# Shaping a nanobody against a HicA family toxin

The target is a HicA family toxin from a type II toxin-antitoxin system of Hyphomicrobiales; the sequence shown may be a single domain of the protein.

Target sequence: MAGKVPLLEQMRRNPRADWTIDDIARLCTEHQIELETPSRGSHYKAISPHIAGHLTIPAARPIKTPYIRSLVMMIDVHLELRRQASLGD

Starting nanobody (VHH): EVQLLESGGGEVQPGGSLRLSCAASGFAISDYPMSWYRQAPGKQREWVSTIFDAGNTIYAESVKGRFTISRDNAKNTLYLQMSSLRAEDTAVYYCATLPYGSVRLGASYVDYWGQGTLVTVKP

The site on the target combines a loop (H50 to H54), a short strand (L55 and T56) and a helical face that includes P66, Y67, R69, S70, M73, M74, V77 and L81. Residues are numbered sequentially along each chain, without an antibody numbering scheme.

All structures and binding outcomes here are computed predictions, not measurements. Each variant is made from, and compared with, the working design: the best so far, beginning with the starting nanobody.

## P33A/D53E

Q: The binder's P33, in CDR1, rests against target M73, and its D53, in CDR2, hydrogen-bonds to target S70. What does P33A/D53E do?

A: Predicted affinity is higher, and this becomes the working design. A33 still meets M73, and E53 forms a salt bridge with target R69, although binder F52 loses touch with target L55. Glutamate's longer reach toward a positive charge is a plausible reason, but this variant cannot separate the two changes.

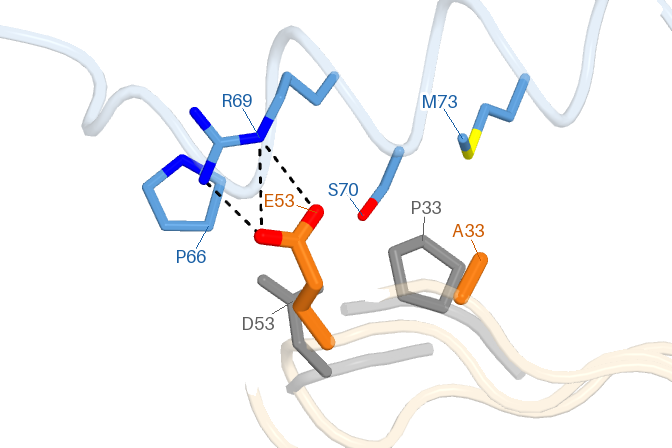
P33A/D53E beside target P66, R69, S70 and M73, with old side chains in gray, new ones in orange and target residues in blue. Each close-up shows one of several predicted models, with close polar atoms joined by dashes; the text counts only contacts that most of the models share.

## F52Y/G101Q

Q: Binder F52, in CDR2, lies against target S70 and M74, while G101, in CDR3, has no lasting target contact. How does F52Y/G101Q fare?

A: It is strongly disfavored by the calculation, which finds no reliable binding arrangement. Tyrosine's hydroxyl may be hard to bury on this largely nonpolar surface, though G101Q could also contribute.

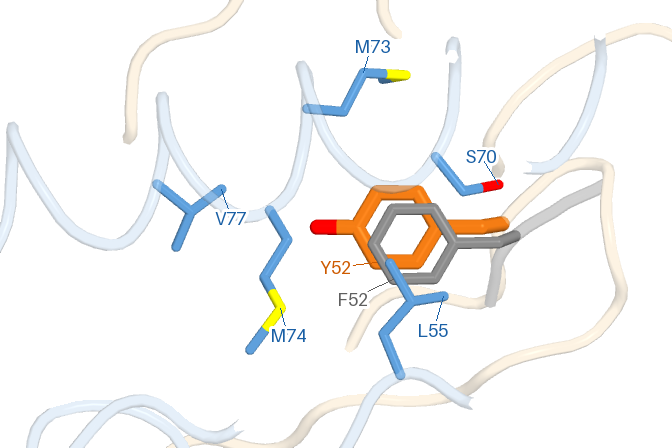
F52Y with target L55, S70, M73, M74 and V77.

## F52S

Q: F52S replaces the same ring, next to target S70 and M74, with a small polar side chain. What follows?

A: Predicted affinity is far lower, and the binder cannot be placed with confidence. Serine probably leaves empty the hydrophobic space that phenylalanine fills.

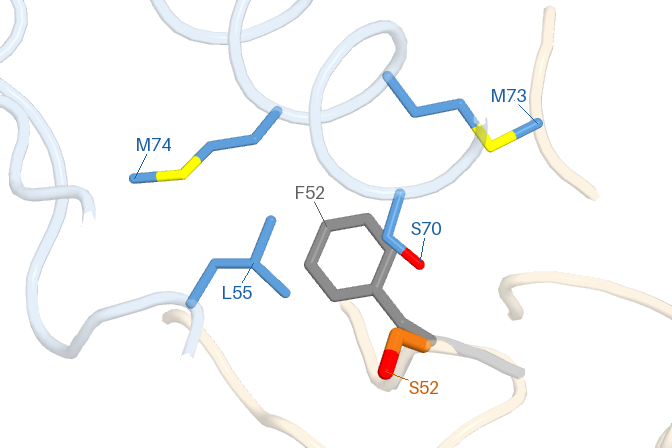
F52S laid onto the earlier design's pose, with target L55, S70, M73 and M74.

## N56M

Q: In the binder's CDR2, N56 touches target L55. What is the effect of the longer, nonpolar side chain in N56M?

A: Predicted affinity is about the same, so N56 stays. M56 reaches target L55, T56 and Y67, while binder F52 regains target L55 and loses M74. Broader packing here seems insufficient by itself.

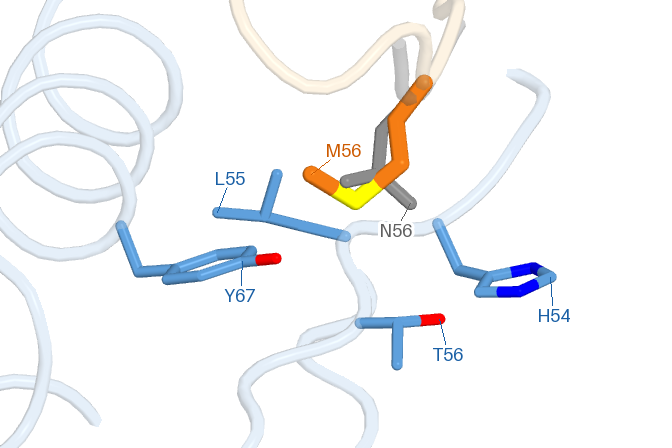
N56M near target H54, L55, T56 and Y67.

## A33K/Y100S

Q: Binder A33 sits on target M73, and Y100, in CDR3, makes no consistent target contact. What happens with A33K/Y100S?

A: The predicted effect is large and negative, with no dependable model of the complex. Lysine may bring an unwelcome positive charge near target M73 and R69, or losing tyrosine may unsettle CDR3. Either change could be responsible.

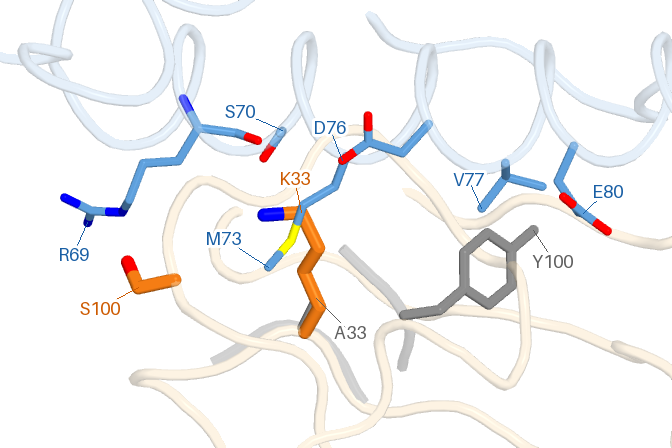
A33K/Y100S laid onto the earlier design's pose, with target R69, S70, M73, D76, V77 and E80.

## N56H/I58T

Q: The binder's CDR2 residues N56 and I58 touch target L55 and I51, respectively. How does N56H/I58T compare?

A: The pair is heavily disfavored by the calculation, and its position on the target is uncertain. Threonine is smaller and more polar than isoleucine and may cover I51 poorly, but a misfit of the histidine ring is also possible.

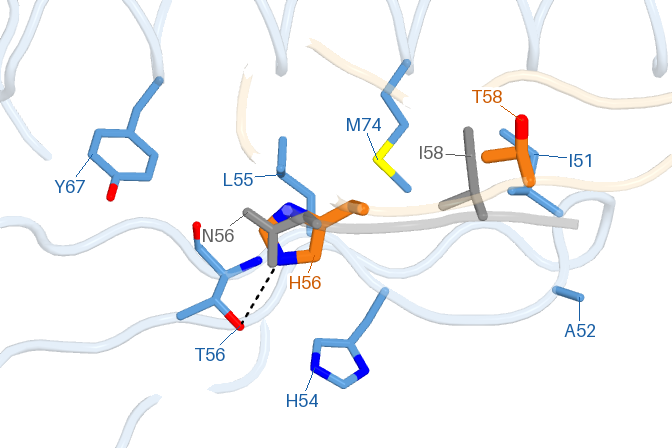
N56H/I58T among target I51, A52, H54, L55, T56, Y67 and M74.

## I58W

Q: I58W puts a large aromatic side chain where the binder's isoleucine meets target I51. What is the result?

A: Predicted affinity is much lower, and no convincing complex emerges. Tryptophan is hydrophobic too, so the likely difficulty is fitting its broad, rigid rings beside the target loop.

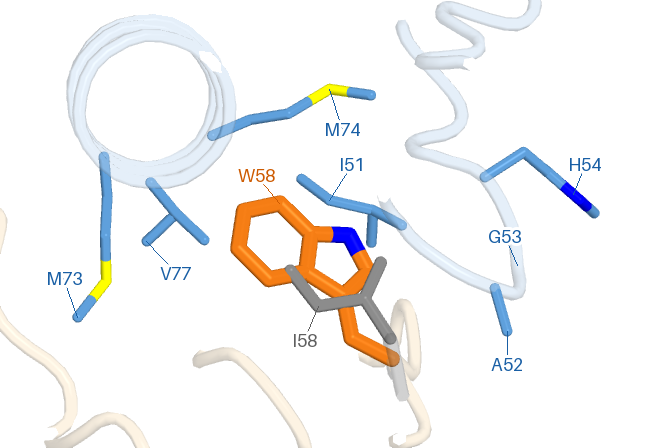
I58W with target I51, A52, G53, H54, M73, M74 and V77.

## A54L

Q: Binder A54, in CDR2, offers its methyl group to target Y67. What comes of extending it with A54L?

A: The predicted effect is large and positive, and A54L enters the working design. L54 lies against both P66 and Y67 of the target, and binder F52 recovers its contact with target L55. Leucine probably buries nonpolar surface on the proline and tyrosine rings that alanine is too short to cover.

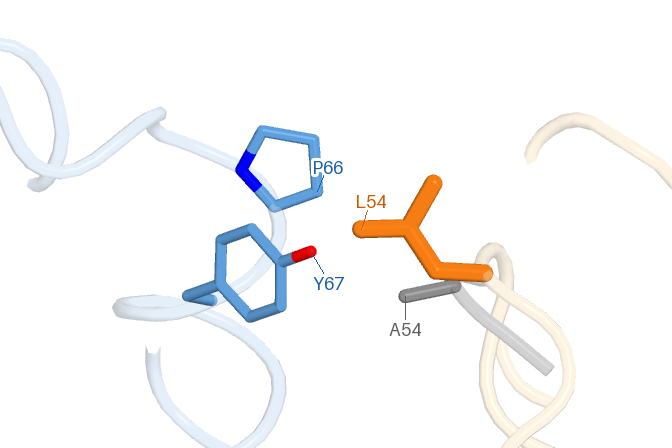
A54L beside target P66 and Y67.

## L98N

Q: In CDR3, binder L98 leans on target M73. How does the polar replacement L98N fare?

A: The predicted effect is neutral, and L98 is retained. N98 only grazes M73, which suggests that leucine's contact contributes little, perhaps because binder A33 and F52 also cover this methionine.

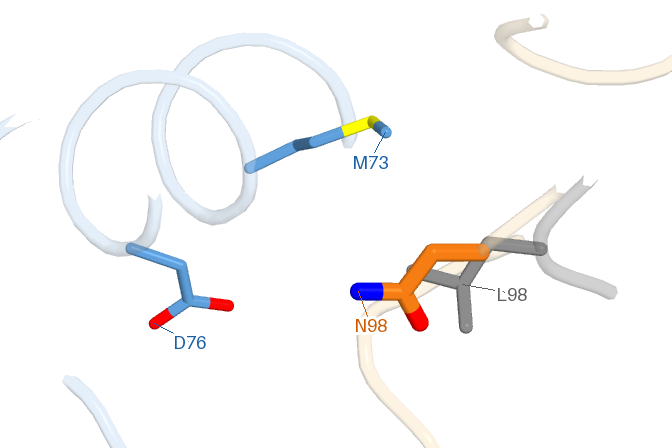
L98N near target M73 and D76.

## L54F

Q: Binder L54 spans target P66 and Y67. What does an aromatic ring do there, in L54F?

A: The calculation has no clear preference, so L54 stays. F54 covers the same residues, and binder N56 gains a hydrogen bond to the backbone of target T56. The patch appears to accept a sizeable hydrophobic group of either shape.

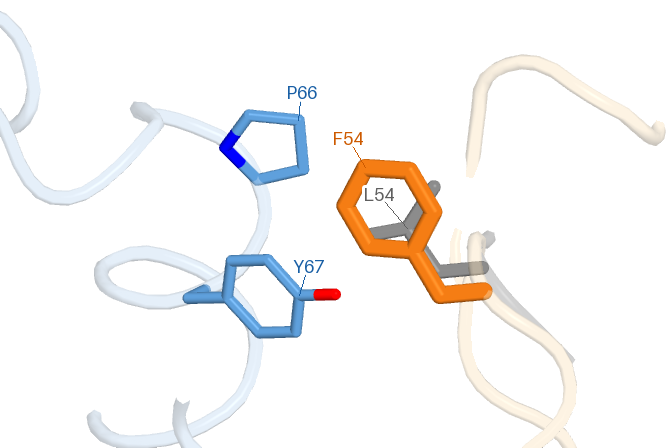
L54F beside target P66 and Y67.

## Y59T/S102G

Q: The backbone of binder Y59, in CDR2, hydrogen-bonds to that of target A52. S102, in CDR3, has no persistent target partner. What does Y59T/S102G do?

A: Predicted affinity is lower, and neither change is kept. T59 preserves the backbone bond, while binder I58 gains target M74 and loses G53. These contacts do not clearly explain the decline, which could stem from either change.

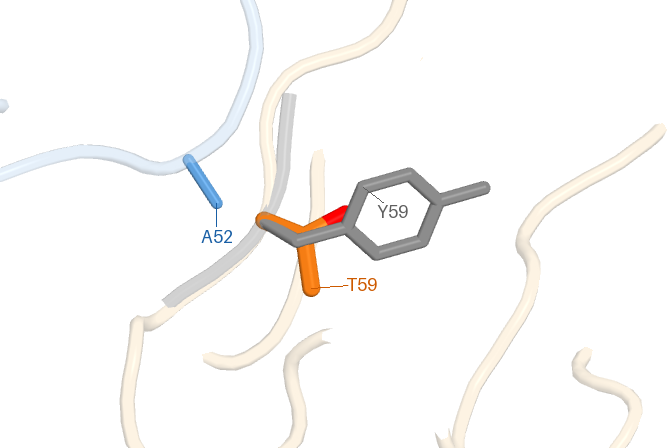
Y59T with target A52.

## A33H/I58K

Q: Binder A33 touches target M73, and binder I58 fits against target I51 and G53. What is predicted for A33H/I58K?

A: The calculation strongly disfavors it and yields no trustworthy placement. Burying a lysine charge beside I51 is likely costly, and I58W already suggests that this position is sensitive. The role of H33 remains unresolved.

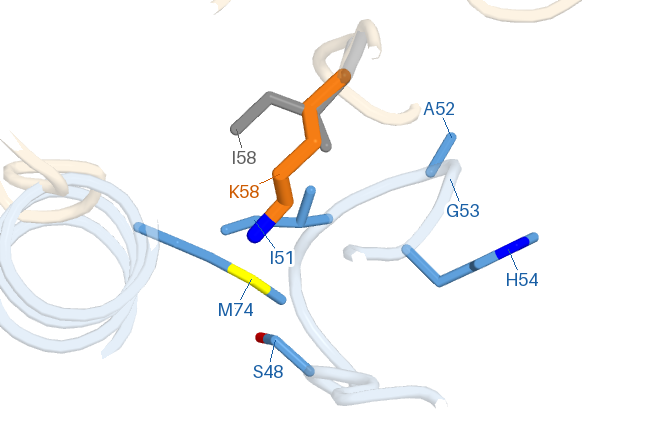
I58K laid onto the earlier design's pose, with target S48, I51, A52, G53, H54 and M74.

## I58F/R104K

Q: Binder I58 contacts target I51 and G53, whereas R104, in CDR3, has no regular contact with the target. How does I58F/R104K turn out?

A: Predicted affinity is far lower, with no well-defined binding mode. R104K conserves the charge, so a poorly fitting ring at 58 is the likelier cause, as with tryptophan. The paired changes leave that unproven.

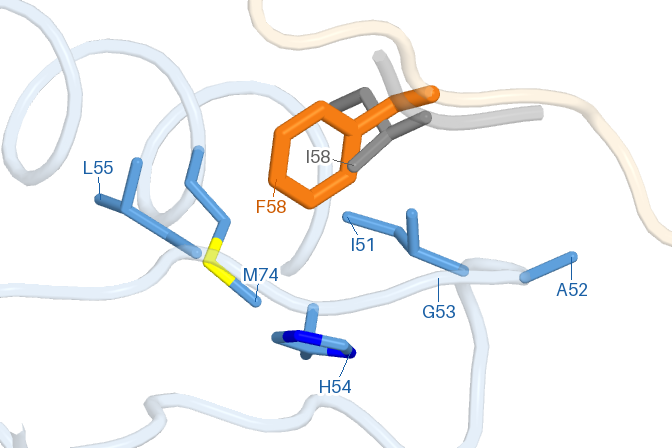
I58F among target I51, A52, G53, H54, L55 and M74.

## F52I

Q: Binder F52 now nestles among target L55, S70, M73 and M74. What happens when F52I exchanges its ring for a branched aliphatic group?

A: The predicted effect is strongly negative, and the binder finds no secure position. Taken with F52S, this suggests that hydrophobicity alone is insufficient: phenylalanine's reach and flat shape seem necessary to span strand and helix.

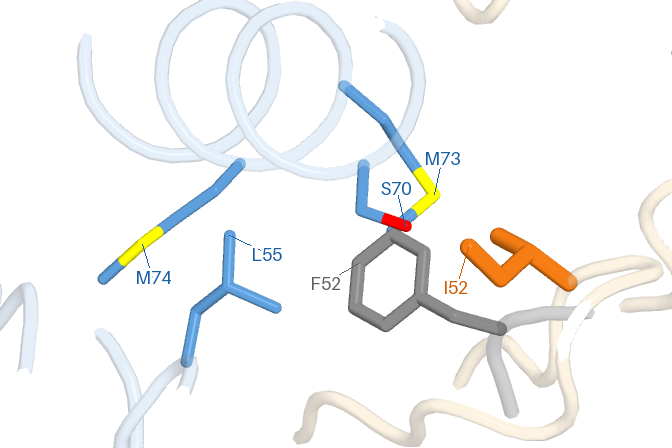
F52I with target L55, S70, M73 and M74.

## L98T

Q: L98T shortens the binder leucine that rests on target M73 and adds a hydroxyl. What is its effect?

A: Predicted affinity is essentially unchanged, and the working design keeps L98. Like asparagine, threonine scarcely reaches M73, supporting the inference that this contact is dispensable.

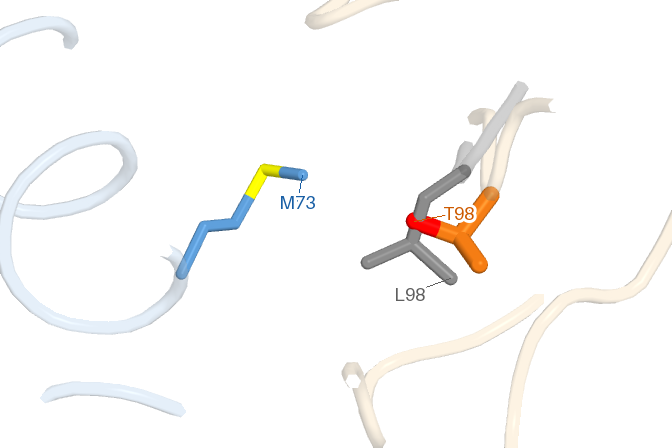
L98T near target M73.

## V103P

Q: Binder V103, in CDR3, has no sustained contact with the target. What follows from constraining its backbone with V103P?

A: The change is neither favored nor disfavored by the calculation and is not carried forward. P103 also lacks a stable target contact, so this position probably has little part in the interface.

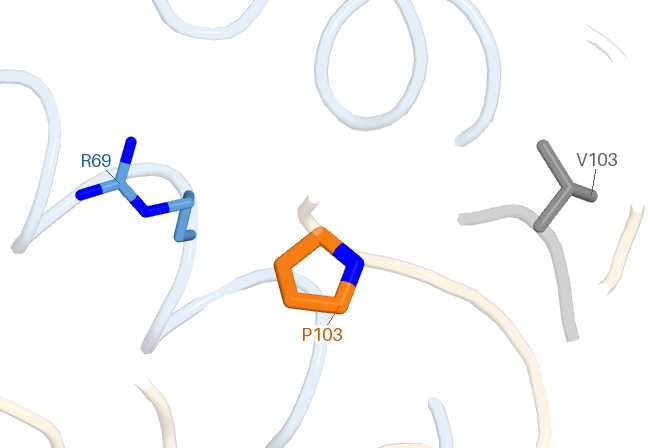
V103P near target R69, with the old binder laid onto the new pose.

## N56Q

Q: Binder N56 lies against target L55. N56Q keeps its amide and adds a methylene group. How does it compare?

A: The calculation favors it, and Q56 joins the working design. Glutamine contacts target L55 and T56 and hydrogen-bonds to the T56 backbone, while binder E61 gains a contact with target A52. Extra packing in N56M brings no predicted gain, nor does the backbone bond that N56 makes in the L54F variant. Glutamine may have the length to combine both in good geometry.

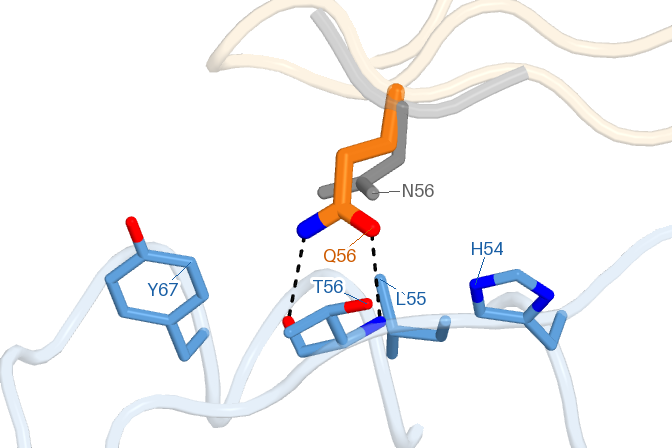
N56Q beside target H54, L55, T56 and Y67.

## E53T

Q: Binder E53 touches target P66 and forms a salt bridge with R69. What does the shorter, uncharged side chain of E53T do?

A: Predicted affinity is lower, so E53 stays. T53 has no salt bridge and only brushes P66. This supports a role for glutamate's charge and reach, which may also help explain the outcome of P33A/D53E.

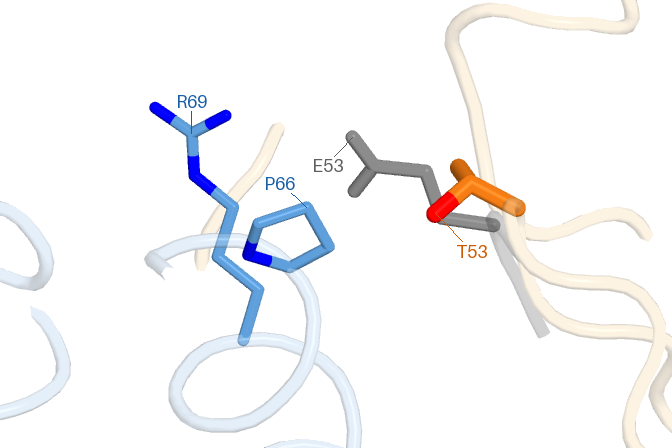
E53T with target P66 and R69.

## A33I

Q: Binder A33 presents a methyl group to target M73. What comes of adding nonpolar bulk with A33I?

A: The predicted effect is about neutral, and A33 is kept. I33 touches target R69 as well as M73, but other contacts disappear: binder F52 with target M74, Q56 with L55, and L98 with M73. The gains and losses may simply cancel.

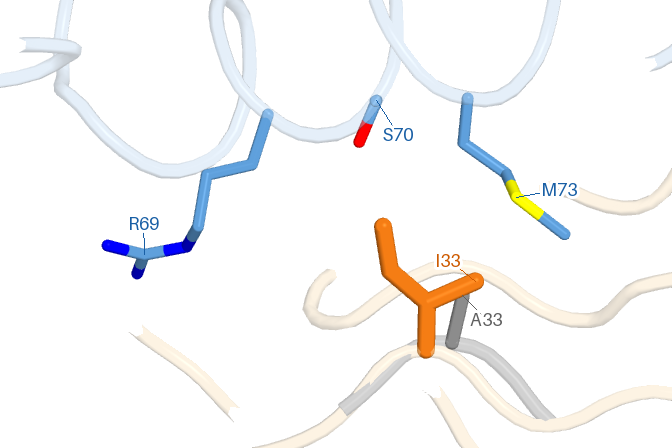
A33I beside target R69, S70 and M73.

## The resulting design

The best design overall carries P33A/D53E/A54L/N56Q. Its predicted affinity is far higher than that of the starting nanobody, and its interface is modelled with confidence.

Final sequence: EVQLLESGGGEVQPGGSLRLSCAASGFAISDYAMSWYRQAPGKQREWVSTIFELGQTIYAESVKGRFTISRDNAKNTLYLQMSSLRAEDTAVYYCATLPYGSVRLGASYVDYWGQGTLVTVKP

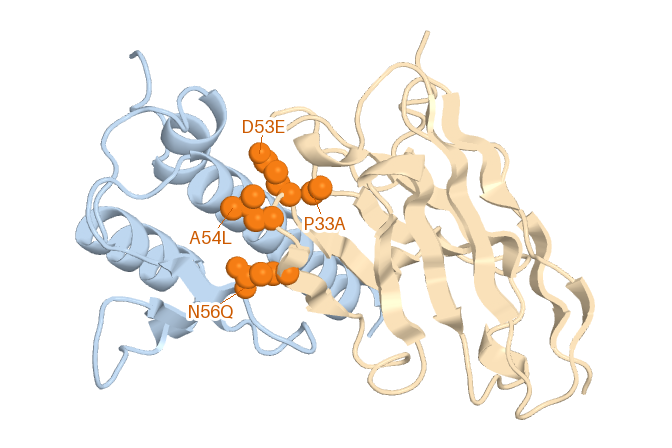
The whole final complex, with the target in pale blue, the binder in pale orange and side chains that differ from the start as orange spheres.

## What this target wants from a binder

The predictions favor an interface carried by CDR2, with closely fitted hydrophobic residues at binder positions 52 and 58. Phenylalanine at 52 joins target L55 to S70, M73 and M74, and isoleucine at 58 fits against target I51, G53 and H54. Every variant that alters either is strongly disfavored, although only F52S, F52I and I58W test them in isolation.

Around these anchors, the calculation favors side chains with enough reach. Binder position 54 suits leucine or phenylalanine over target P66 and Y67. Position 53 suits glutamate, paired with target R69, and position 56 suits glutamine, which lies along the target strand and hydrogen-bonds to the T56 backbone.

In the model, framework W47 also covers target I51, V77 and L81, and the binder's Y59 backbone bonds to target A52, but no variant removes these contacts to test their worth. There is more freedom at binder positions 33 (alanine or isoleucine), 98 (leucine, asparagine or threonine) and 103 (valine or proline).

The predictions argue against replacing the phenyl ring at 52, or putting aromatic bulk and probably polar groups at 58, or trading the glutamate at 53 for a short neutral residue. Lysine or histidine at 33, histidine at 56 and threonine at 59 warrant caution, though they appear only in disfavored pairs. Additional contacts alone do not ensure higher predicted affinity: the favored side chains match their patch of the target in length, shape and polarity.